Designing a nanobody against a barstar domain protein

The target is a barstar (barnase inhibitor) domain-containing protein from Streptomycetaceae.

Target sequence: MTHSERDGELTVDLRGAAVGTLEDFWDAVAAPCALPGWFGRNLDAWADALNGGGVSAVVDGHTLVVHADRRGLFAGDRPEARALAAVFEEGRHRLVVHPEGG

Starting nanobody, numbered sequentially rather than by an antibody scheme: QVQLQESGGGLVQPGGSLRLSCAASGFTISDAHMSWVRQAPGEGREWVSSIRADDGGTFYAKSVKGRFTIARDNVKNTLYLLMDSLKSDDTAVYYCAKRVSDGGGPDISWGQGTQVTVSS

Predicted structure:
Amino acid sequence: MTHSERDGELTVDLRGAAVGTLEDFWDAVAAPCALPGWFGRNLDAWADALNGGGVSAVVDGHTLVVHADRRGLFAGDRPEARALAAVFEEGRHRLVVHPEGG
Amino acid sequence: QVQLQESGGGLVQPGGSLRLSCAASGFTISDAHMSWVRQAPGEGREWVSSIRADDGGTFYAKSVKGRFTIARDNVKNTLYLLMDSLKSDDTAVYYCAKRVSDGGGPDISWGQGTQVTVSS
Repeated sequence: MTHSERDGELTVDLRGAAVGTLEDFWDAVAAPCALPGWFGRNLDAWADALNGGGVSAVVDGHTLVVHADRRGLFAGDRPEARALAAVFEEGRHRLVVHPEGG
Repeated sequence: QVQLQESGGGLVQPGGSLRLSCAASGFTISDAHMSWVRQAPGEGREWVSSIRADDGGTFYAKSVKGRFTIARDNVKNTLYLLMDSLKSDDTAVYYCAKRVSDGGGPDISWGQGTQVTVSS
């Protein structure tokens, strides 16, 4: 997992990382997004942070772009992955799920 | 100076209801993102609910969604947490929090907390 800041974007690259569950997703984004220890670790908390603001100055100050592989959490058509994607779709932040192998 | 004062906690039976209040001064409550965060004995802080400054959108922790309602009264400059169907797992000190509404990094103002105890 890697991340970078460029021109108002914060890129978090989860490709190659073992992200199998929503819990793994929260673990993976916590540090790059500077999430506080009291972060609720559910989809409402994520929507609060991304679309409400005032949870993380890092998230508030950037457009977050998360890259993921179509595997693990994002394999197939899991309801929890669809719900996670819907949170990104509500605002300016992006989730990009890449096809396996390319 | 930002000040937050929680009240309304107490002892209640399972299935009971309480309304917590958080009186705010030093800022206009509708201009801020506001949260309730709780801490049970021996545990870290756990986010409970938030209300967004701009459109008043509300967000809830999984454990309280459908049972708790966050609200604000802009005339009284007060944040509320309406708690229904209380369970023993809801026992905690409940804190009101004002979150940063503009740049400058994460800066949260906390109240002193109010104790909620759910026991039979």

All structures and binding outcomes here are computed predictions, and none has been measured.

1. Relative to the starting design, our first baseline, the swaps S50G and R99S make the nanobody a poorer predicted binder. They remove a hydroxyl group from CDR2 and a positive charge from CDR3. Neither design can be placed reliably on the target, so contacts cannot explain the difference. The baseline stays.

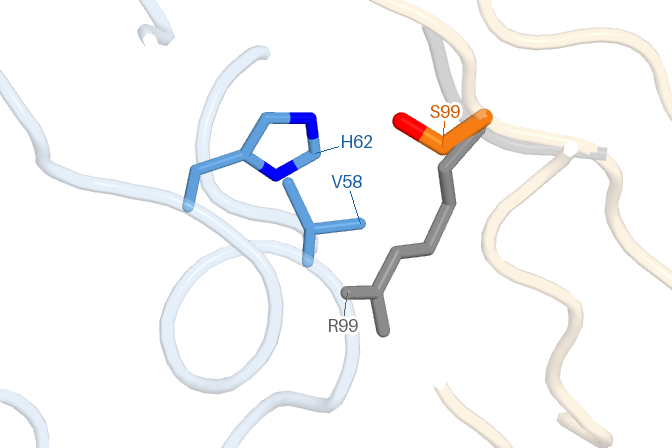
R99S near target V58 and H62, with the old binder laid onto the new pose; the old side chain is gray, the new one orange and target residues blue. The close-ups each come from a single predicted structure, whose polar contacts are dashed; the text counts only contacts that most of the models share.

2. For R52F in the binder's CDR2, the predicted verdict is worse binding. A flexible, charged side chain gives way to an aromatic ring, but the binding position is uncertain both before and after, and the cause remains open. The swap is dropped.

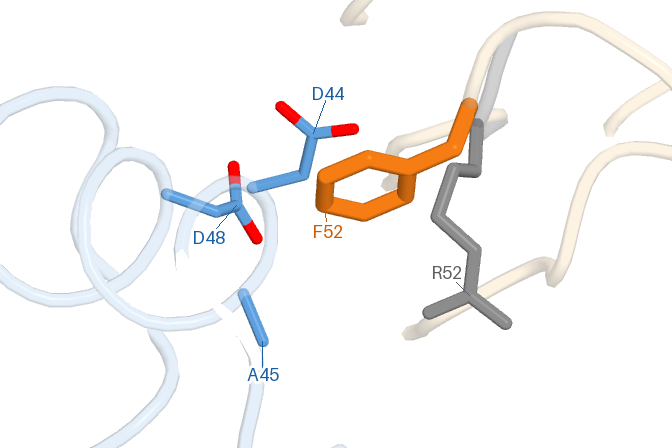
R52F near target D44, A45 and D48, with the old binder laid onto the new pose.

3. Predicted affinity following G57R in CDR2 turns out far higher. With glycine here the nanobody has no dependable binding position, whereas the new arginine forms a salt bridge with target E90. A long, positive side chain reaching an acidic one plausibly helps settle the binder in a single orientation. This variant becomes the baseline.

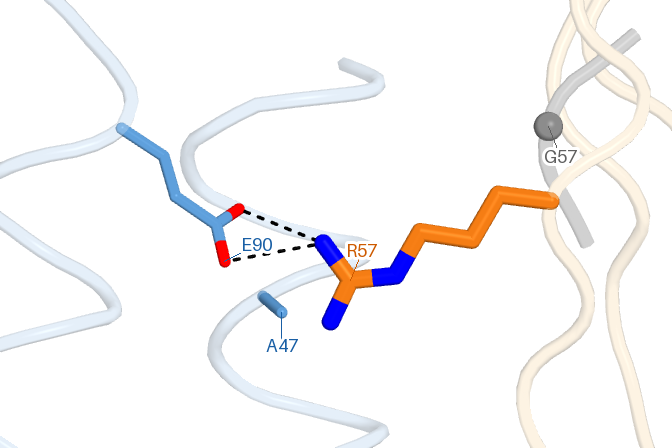
G57R with target A47 and E90.

4. Compared with the baseline, T58Y in CDR2 and D102Y in CDR3 give a far poorer predicted binder. Binder T58 only brushes target D44, and binder D102 has no lasting contact. Neither tyrosine finds a steady partner, so the variant adds bulk without adding interface. That hardly explains so large a loss, and we cannot say which swap is responsible. Both are dropped.

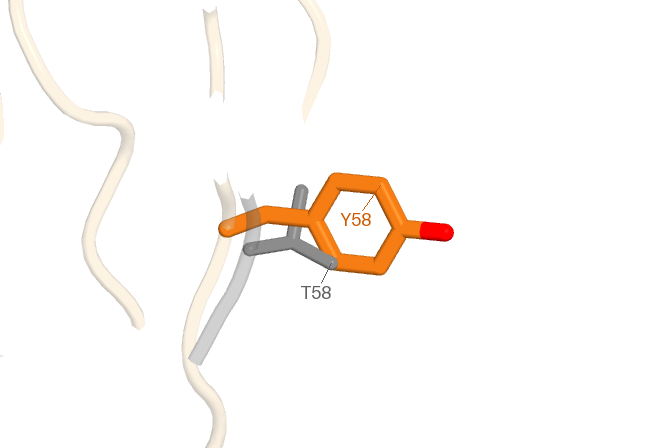
T58Y, with no target residue close enough to be drawn.

5. The predicted verdict on V100G in CDR3 is that binding worsens. Valine and glycine both graze target G54, and binder H33 even gains a hydrogen bond to target D48, so the contacts do not account for the result. Perhaps glycine loosens a loop that the branched valine helps to shape. The baseline keeps V100.

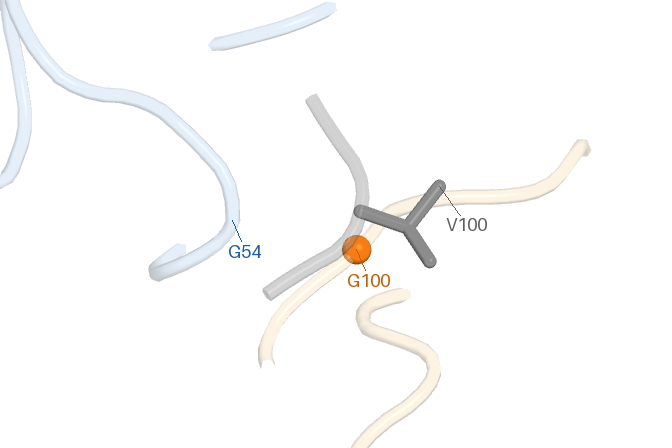
V100G with target G54.

6. After R57S in CDR2 and V100S in CDR3, computed affinity is far lower. Binder S57 has no stable contact to replace the salt bridge with target E90, while S100 keeps valine's faint contact with target G54. The lost charge pair is the visible change, but an effect of S100 on the loop may also contribute. Neither swap is kept.

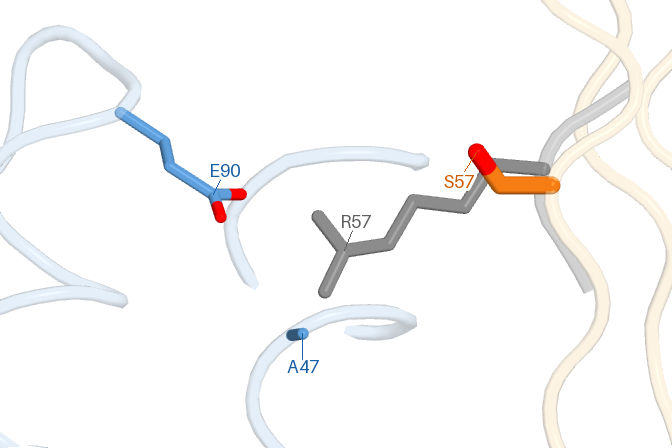
R57S with target A47 and E90.

7. Relative to the baseline, R99Y in CDR3 makes a much poorer predicted binder. Binder R99 forms a salt bridge with D48 on a target helix, hydrogen-bonds to the backbone of G53 in the following target loop, and rests against its neighbor G54. With tyrosine, the nanobody can no longer be placed reliably. A neutral, rigid ring probably cannot reproduce arginine's combination of charge, reach and hydrogen bonding. R99 stays.

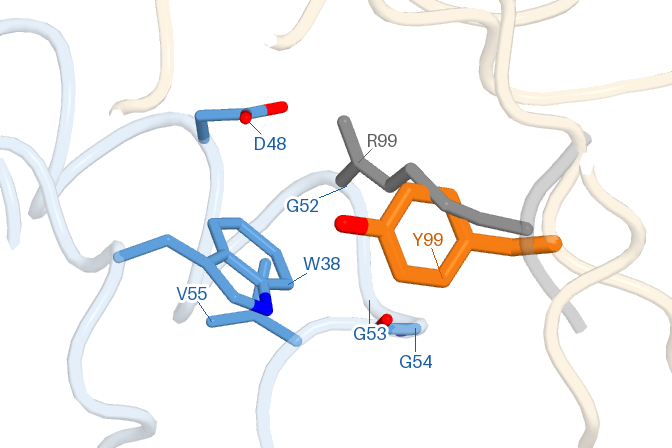
R99Y laid onto the earlier design's pose, with target W38, D48 and G52 to V55.

8. For G103V in CDR3, the computed verdict is weaker binding. The glycine lightly touches target G61, and the valine makes no persistent contact. Its hydrophobic side chain thus appears to gain nothing, and it may restrict a backbone shape that glycine permits. The baseline is unchanged.

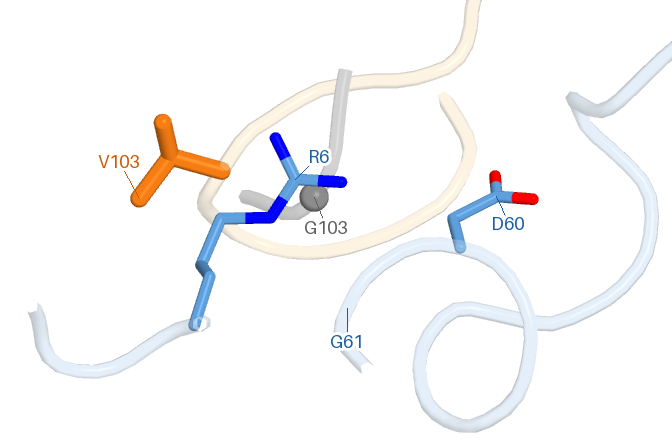
G103V with target R6, D60 and G61.

9. Expected affinity following F59R in CDR2 and G105W in CDR3 is far lower. Binder F59 lies across target helix residues D44, A47 and D48, while binder G105 just reaches target A57. The variant has no well-defined binding position. Nearby aspartates do not guarantee that an arginine will fit: the ring's packing may matter more, although the bulky tryptophan could equally be at fault. Both swaps are discarded.

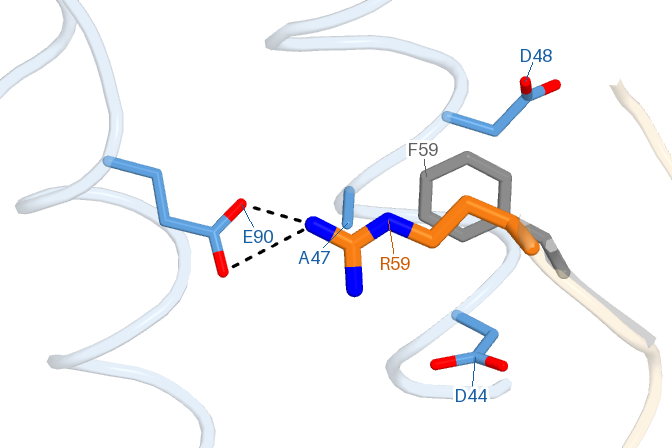
F59R with target D44, A47, D48 and E90.

10. Against the baseline, R57S in CDR2 with V100A in CDR3 makes a far poorer predicted binder. The swaps remove the arginine that pairs with target E90 and trim the valine beside target G54, and the placement of the nanobody becomes uncertain. As in variant 6, shortening both side chains is costly, whether the new residue at 100 is polar or nonpolar. Their separate effects are unknown, and neither is carried forward.

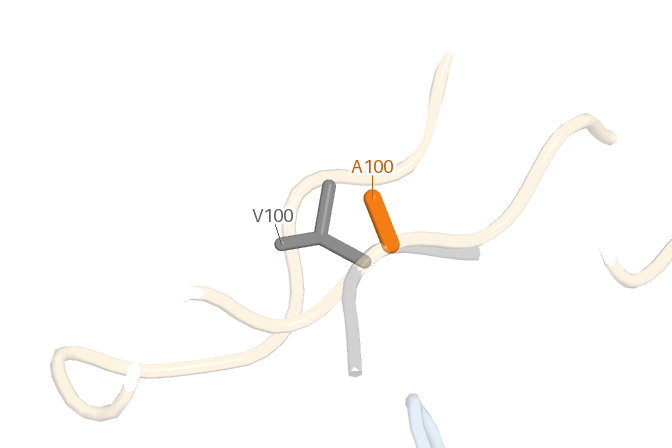
V100A, with no target residue near enough to show.

11. With R52L in CDR2 and I108R in CDR3, predicted binding worsens greatly. In the baseline, binder R52 sits against target G52 and binder I108 against target W38. The variant has no trustworthy pose. Putting a charge where isoleucine meets an indole ring may spoil a hydrophobic contact, and leucine lacks arginine's reach and polar tip. Either could explain the loss, and the baseline stands.

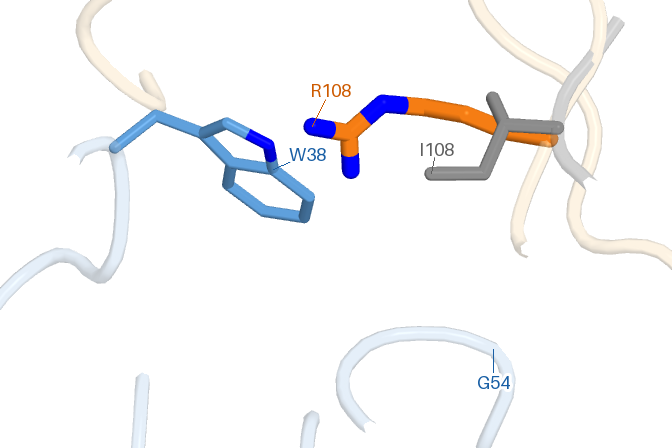
I108R laid onto the earlier design's pose, with target W38 and G54.

12. Modelled affinity following R99T in CDR3 turns out far lower. The baseline's arginine engages target D48, G53 and G54, whereas the threonine variant finds no clear binding position. Threonine can donate a hydrogen bond, but it is uncharged and probably too short to span the target's helix and loop. The swap is rejected.

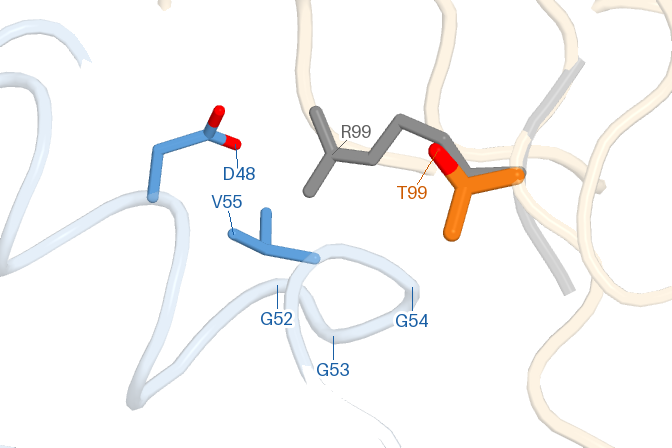
R99T laid onto the earlier design's pose, with target D48 and G52 to V55.

13. Relative to the baseline, R99K and G105K in CDR3 yield a far poorer predicted binder. No reliable pose remains in which to trace the former contacts of binder R99 with target D48, G53 and G54, or of binder G105 with target A57. Lysine keeps the charge at 99 but lacks the flat guanidinium group, which is well suited to bonding with several acceptors at once. This suggests that charge alone is insufficient, though the second swap prevents a firm conclusion. Both are dropped.

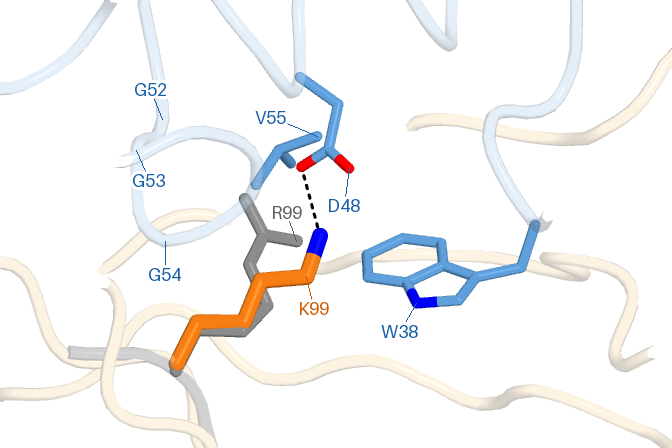
R99K with target W38, D48 and G52 to V55.

14. For R57Q in CDR2 and P106I in CDR3, the predicted verdict is improved binding. Binder Q57 gives up the salt bridge with target E90 and has no steady partner. Meanwhile, where binder P106 contacts only target A57, I106 spreads over target G54, V55, S56 and A57. A branched hydrophobic side chain plausibly fits well against this stretch of mostly small residues, although neither swap is tested alone. The salt bridge is evidently dispensable in this combination. Both swaps enter the new baseline.

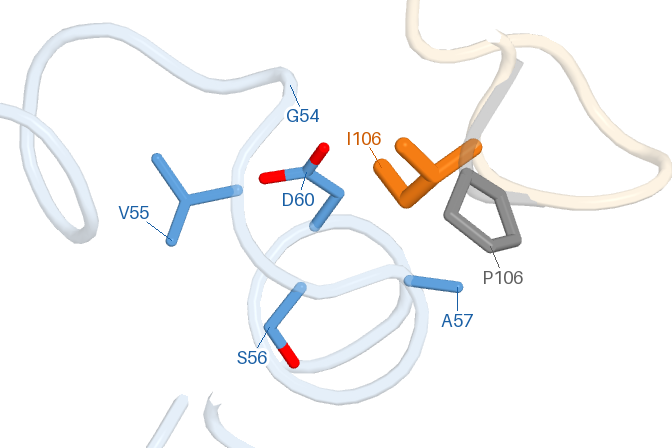
P106I with target G54, V55, S56, A57 and D60.

15. Predicted affinity after F59Y in CDR2 and R99F in CDR3 is far lower. Binder F59 covers target D44, A47 and D48, and binder R99 links target D48 to the G53 and G54 loop. The variant cannot be positioned with confidence. Phenylalanine's side chain offers neither charge nor hydrogen bonds, so the result agrees with variants 7 and 12, but the effect of the added hydroxyl at 59 cannot be separated out. Neither swap is kept.

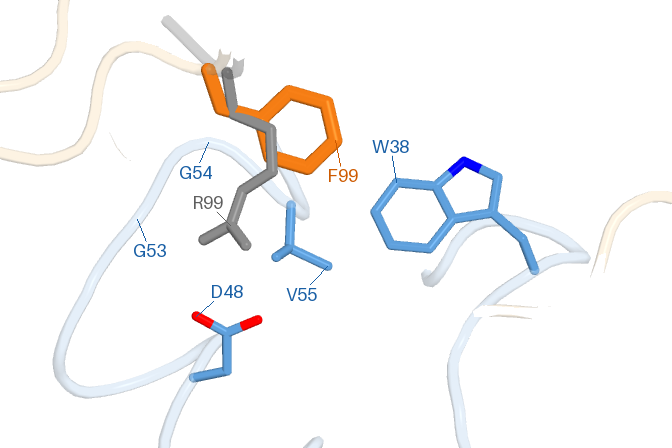
R99F laid onto the earlier design's pose, with target W38, D48, G53, G54 and V55.

16. Applied to the current baseline, R52F in CDR2 makes a far poorer predicted binder. Unlike in variant 2, there are now contacts to interpret: binder R52 hydrogen-bonds to the backbone of target N51 and leans on target G52. With phenylalanine the pose becomes uncertain. Backbone carbonyls near the end of a helix are often free to accept hydrogen bonds, which may be why a donor suits this spot better than a nonpolar ring. R52 stays.

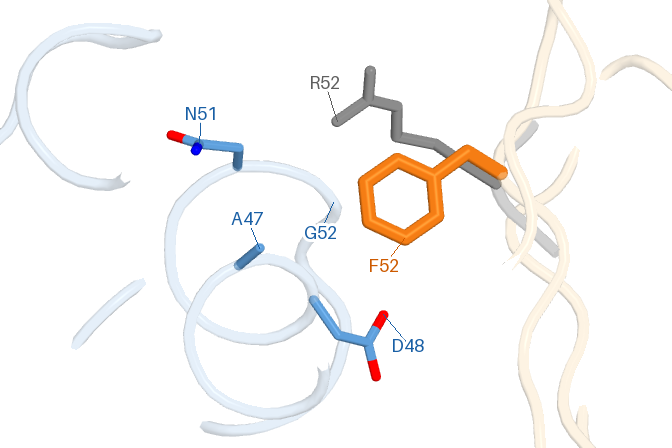
R52F with target A47, D48, N51 and G52.

17. The computed verdict on I106L in CDR3 is worse binding. Leucine retains isoleucine's contacts with target G54 and A57 but loses those with V55 and S56. The two side chains are isomers of similar hydrophobicity, so shape is the likely cause: branching close to the backbone seems to follow this target loop better. The baseline keeps I106.

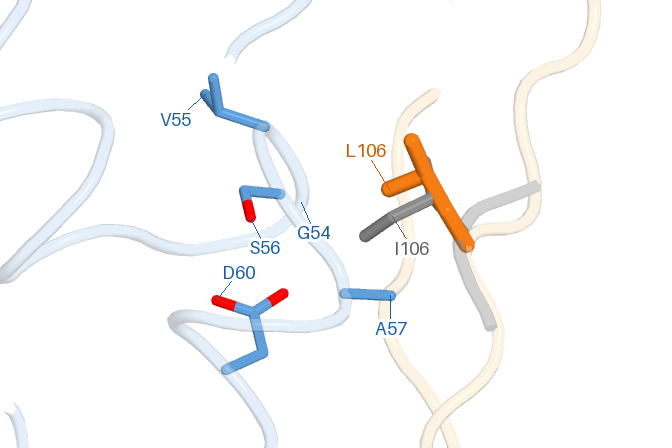
I106L with target G54, V55, S56, A57 and D60.

18. Expected affinity following S101N in CDR3 turns out far lower. Binder S101 both hydrogen-bonds to target D60 and fits closely against it. Asparagine keeps a hydrogen bond, but the close packing disappears and the nanobody shifts on the target. The larger amide may be able to bond only by displacing the binder, so a preserved hydrogen bond need not mean a preserved fit. The swap is dropped.

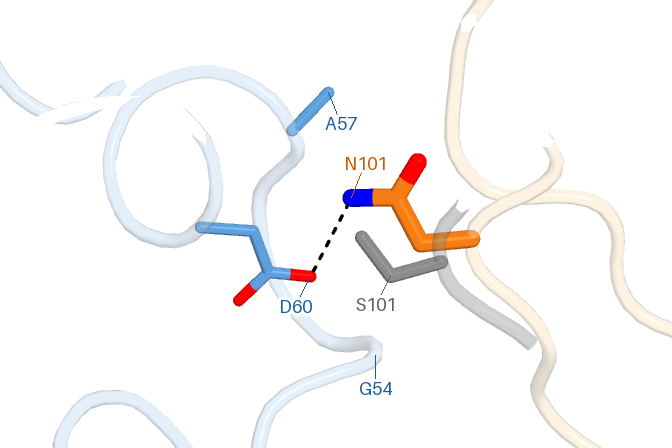
S101N with target G54, A57 and D60.

19. Relative to the baseline, G105Q in CDR3 makes the nanobody a better predicted binder. Both residues make only glancing contact with target A57, so the contacts do not explain the gain. Replacing glycine may limit the loop's flexibility and help position neighboring binder I106. This variant becomes the baseline.

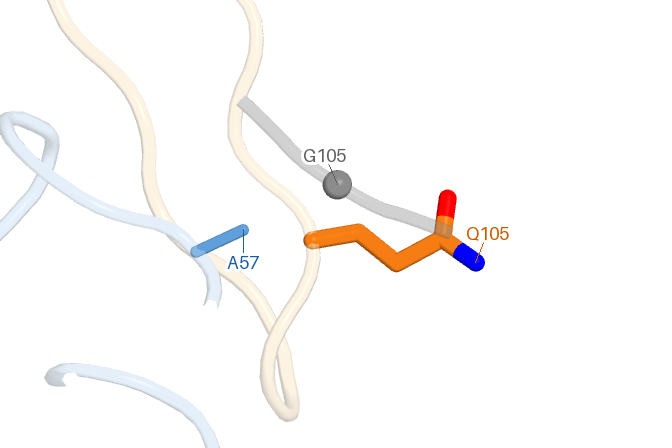
G105Q with target A57.

Variant 19 is the best design overall and is predicted to bind far better than the start, with a confidently modelled interface. It carries G57Q (reached by way of arginine), G105Q and P106I.

Final sequence: QVQLQESGGGLVQPGGSLRLSCAASGFTISDAHMSWVRQAPGEGREWVSSIRADDGQTFYAKSVKGRFTIARDNVKNTLYLLMDSLKSDDTAVYYCAKRVSDGGQIDISWGQGTQVTVSS

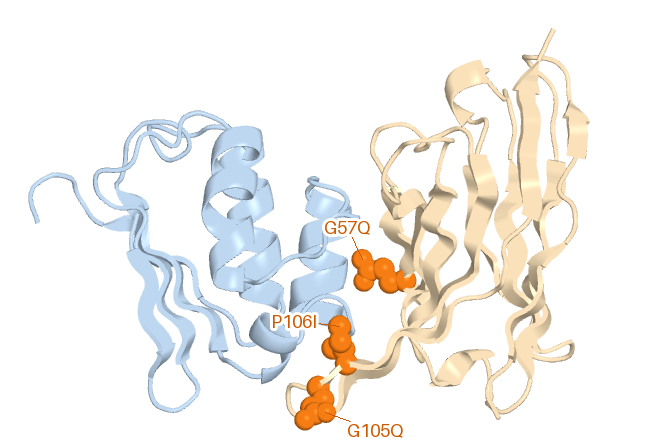
The whole final complex, with the target pale blue, the binder pale orange and the side chains that differ from the start as orange spheres.

The predictions favor a binder that engages both the target's acidic helix, around D44 and D48, and the glycine-rich loop that follows it. Binder R99 joins these surfaces through a salt bridge to target D48 and, in the final design, hydrogen bonds to the backbone of target G53 and G54. Every variant that replaces this arginine fares worse. Around it, the predictions prefer arginine to phenylalanine at binder position 52, a small hydroxyl side chain at 101 facing target D60, and isoleucine's shape at 106 against target G54, S56 and A57. Binder F59 supplies a ring that lies on the helix, though it is only ever changed alongside another swap.

Other binder residues support the final model without having been tested individually. H33 hydrogen-bonds to the backbone of target G52, and S50 to target D48. In the framework, W47 and W110 provide aromatic packing against target W38, with W47 also making a backbone hydrogen bond to it and contacting target G40, D44 and A45. The backbone of binder Y60 bonds to target N42 and D44, and binder K65 forms a salt bridge with that same aspartate.

At the edge of the interface, the predictions favor glutamine over glycine at binder position 105, and they accept glutamine at 57 in the presence of I106, without any salt bridge to target E90. They disfavor glycine at 100, valine at 103 and the pair of tyrosines at 58 and 102. They also caution against assuming that a chemically similar residue is safe where the fit is close, since both S101N and I106L lower predicted affinity.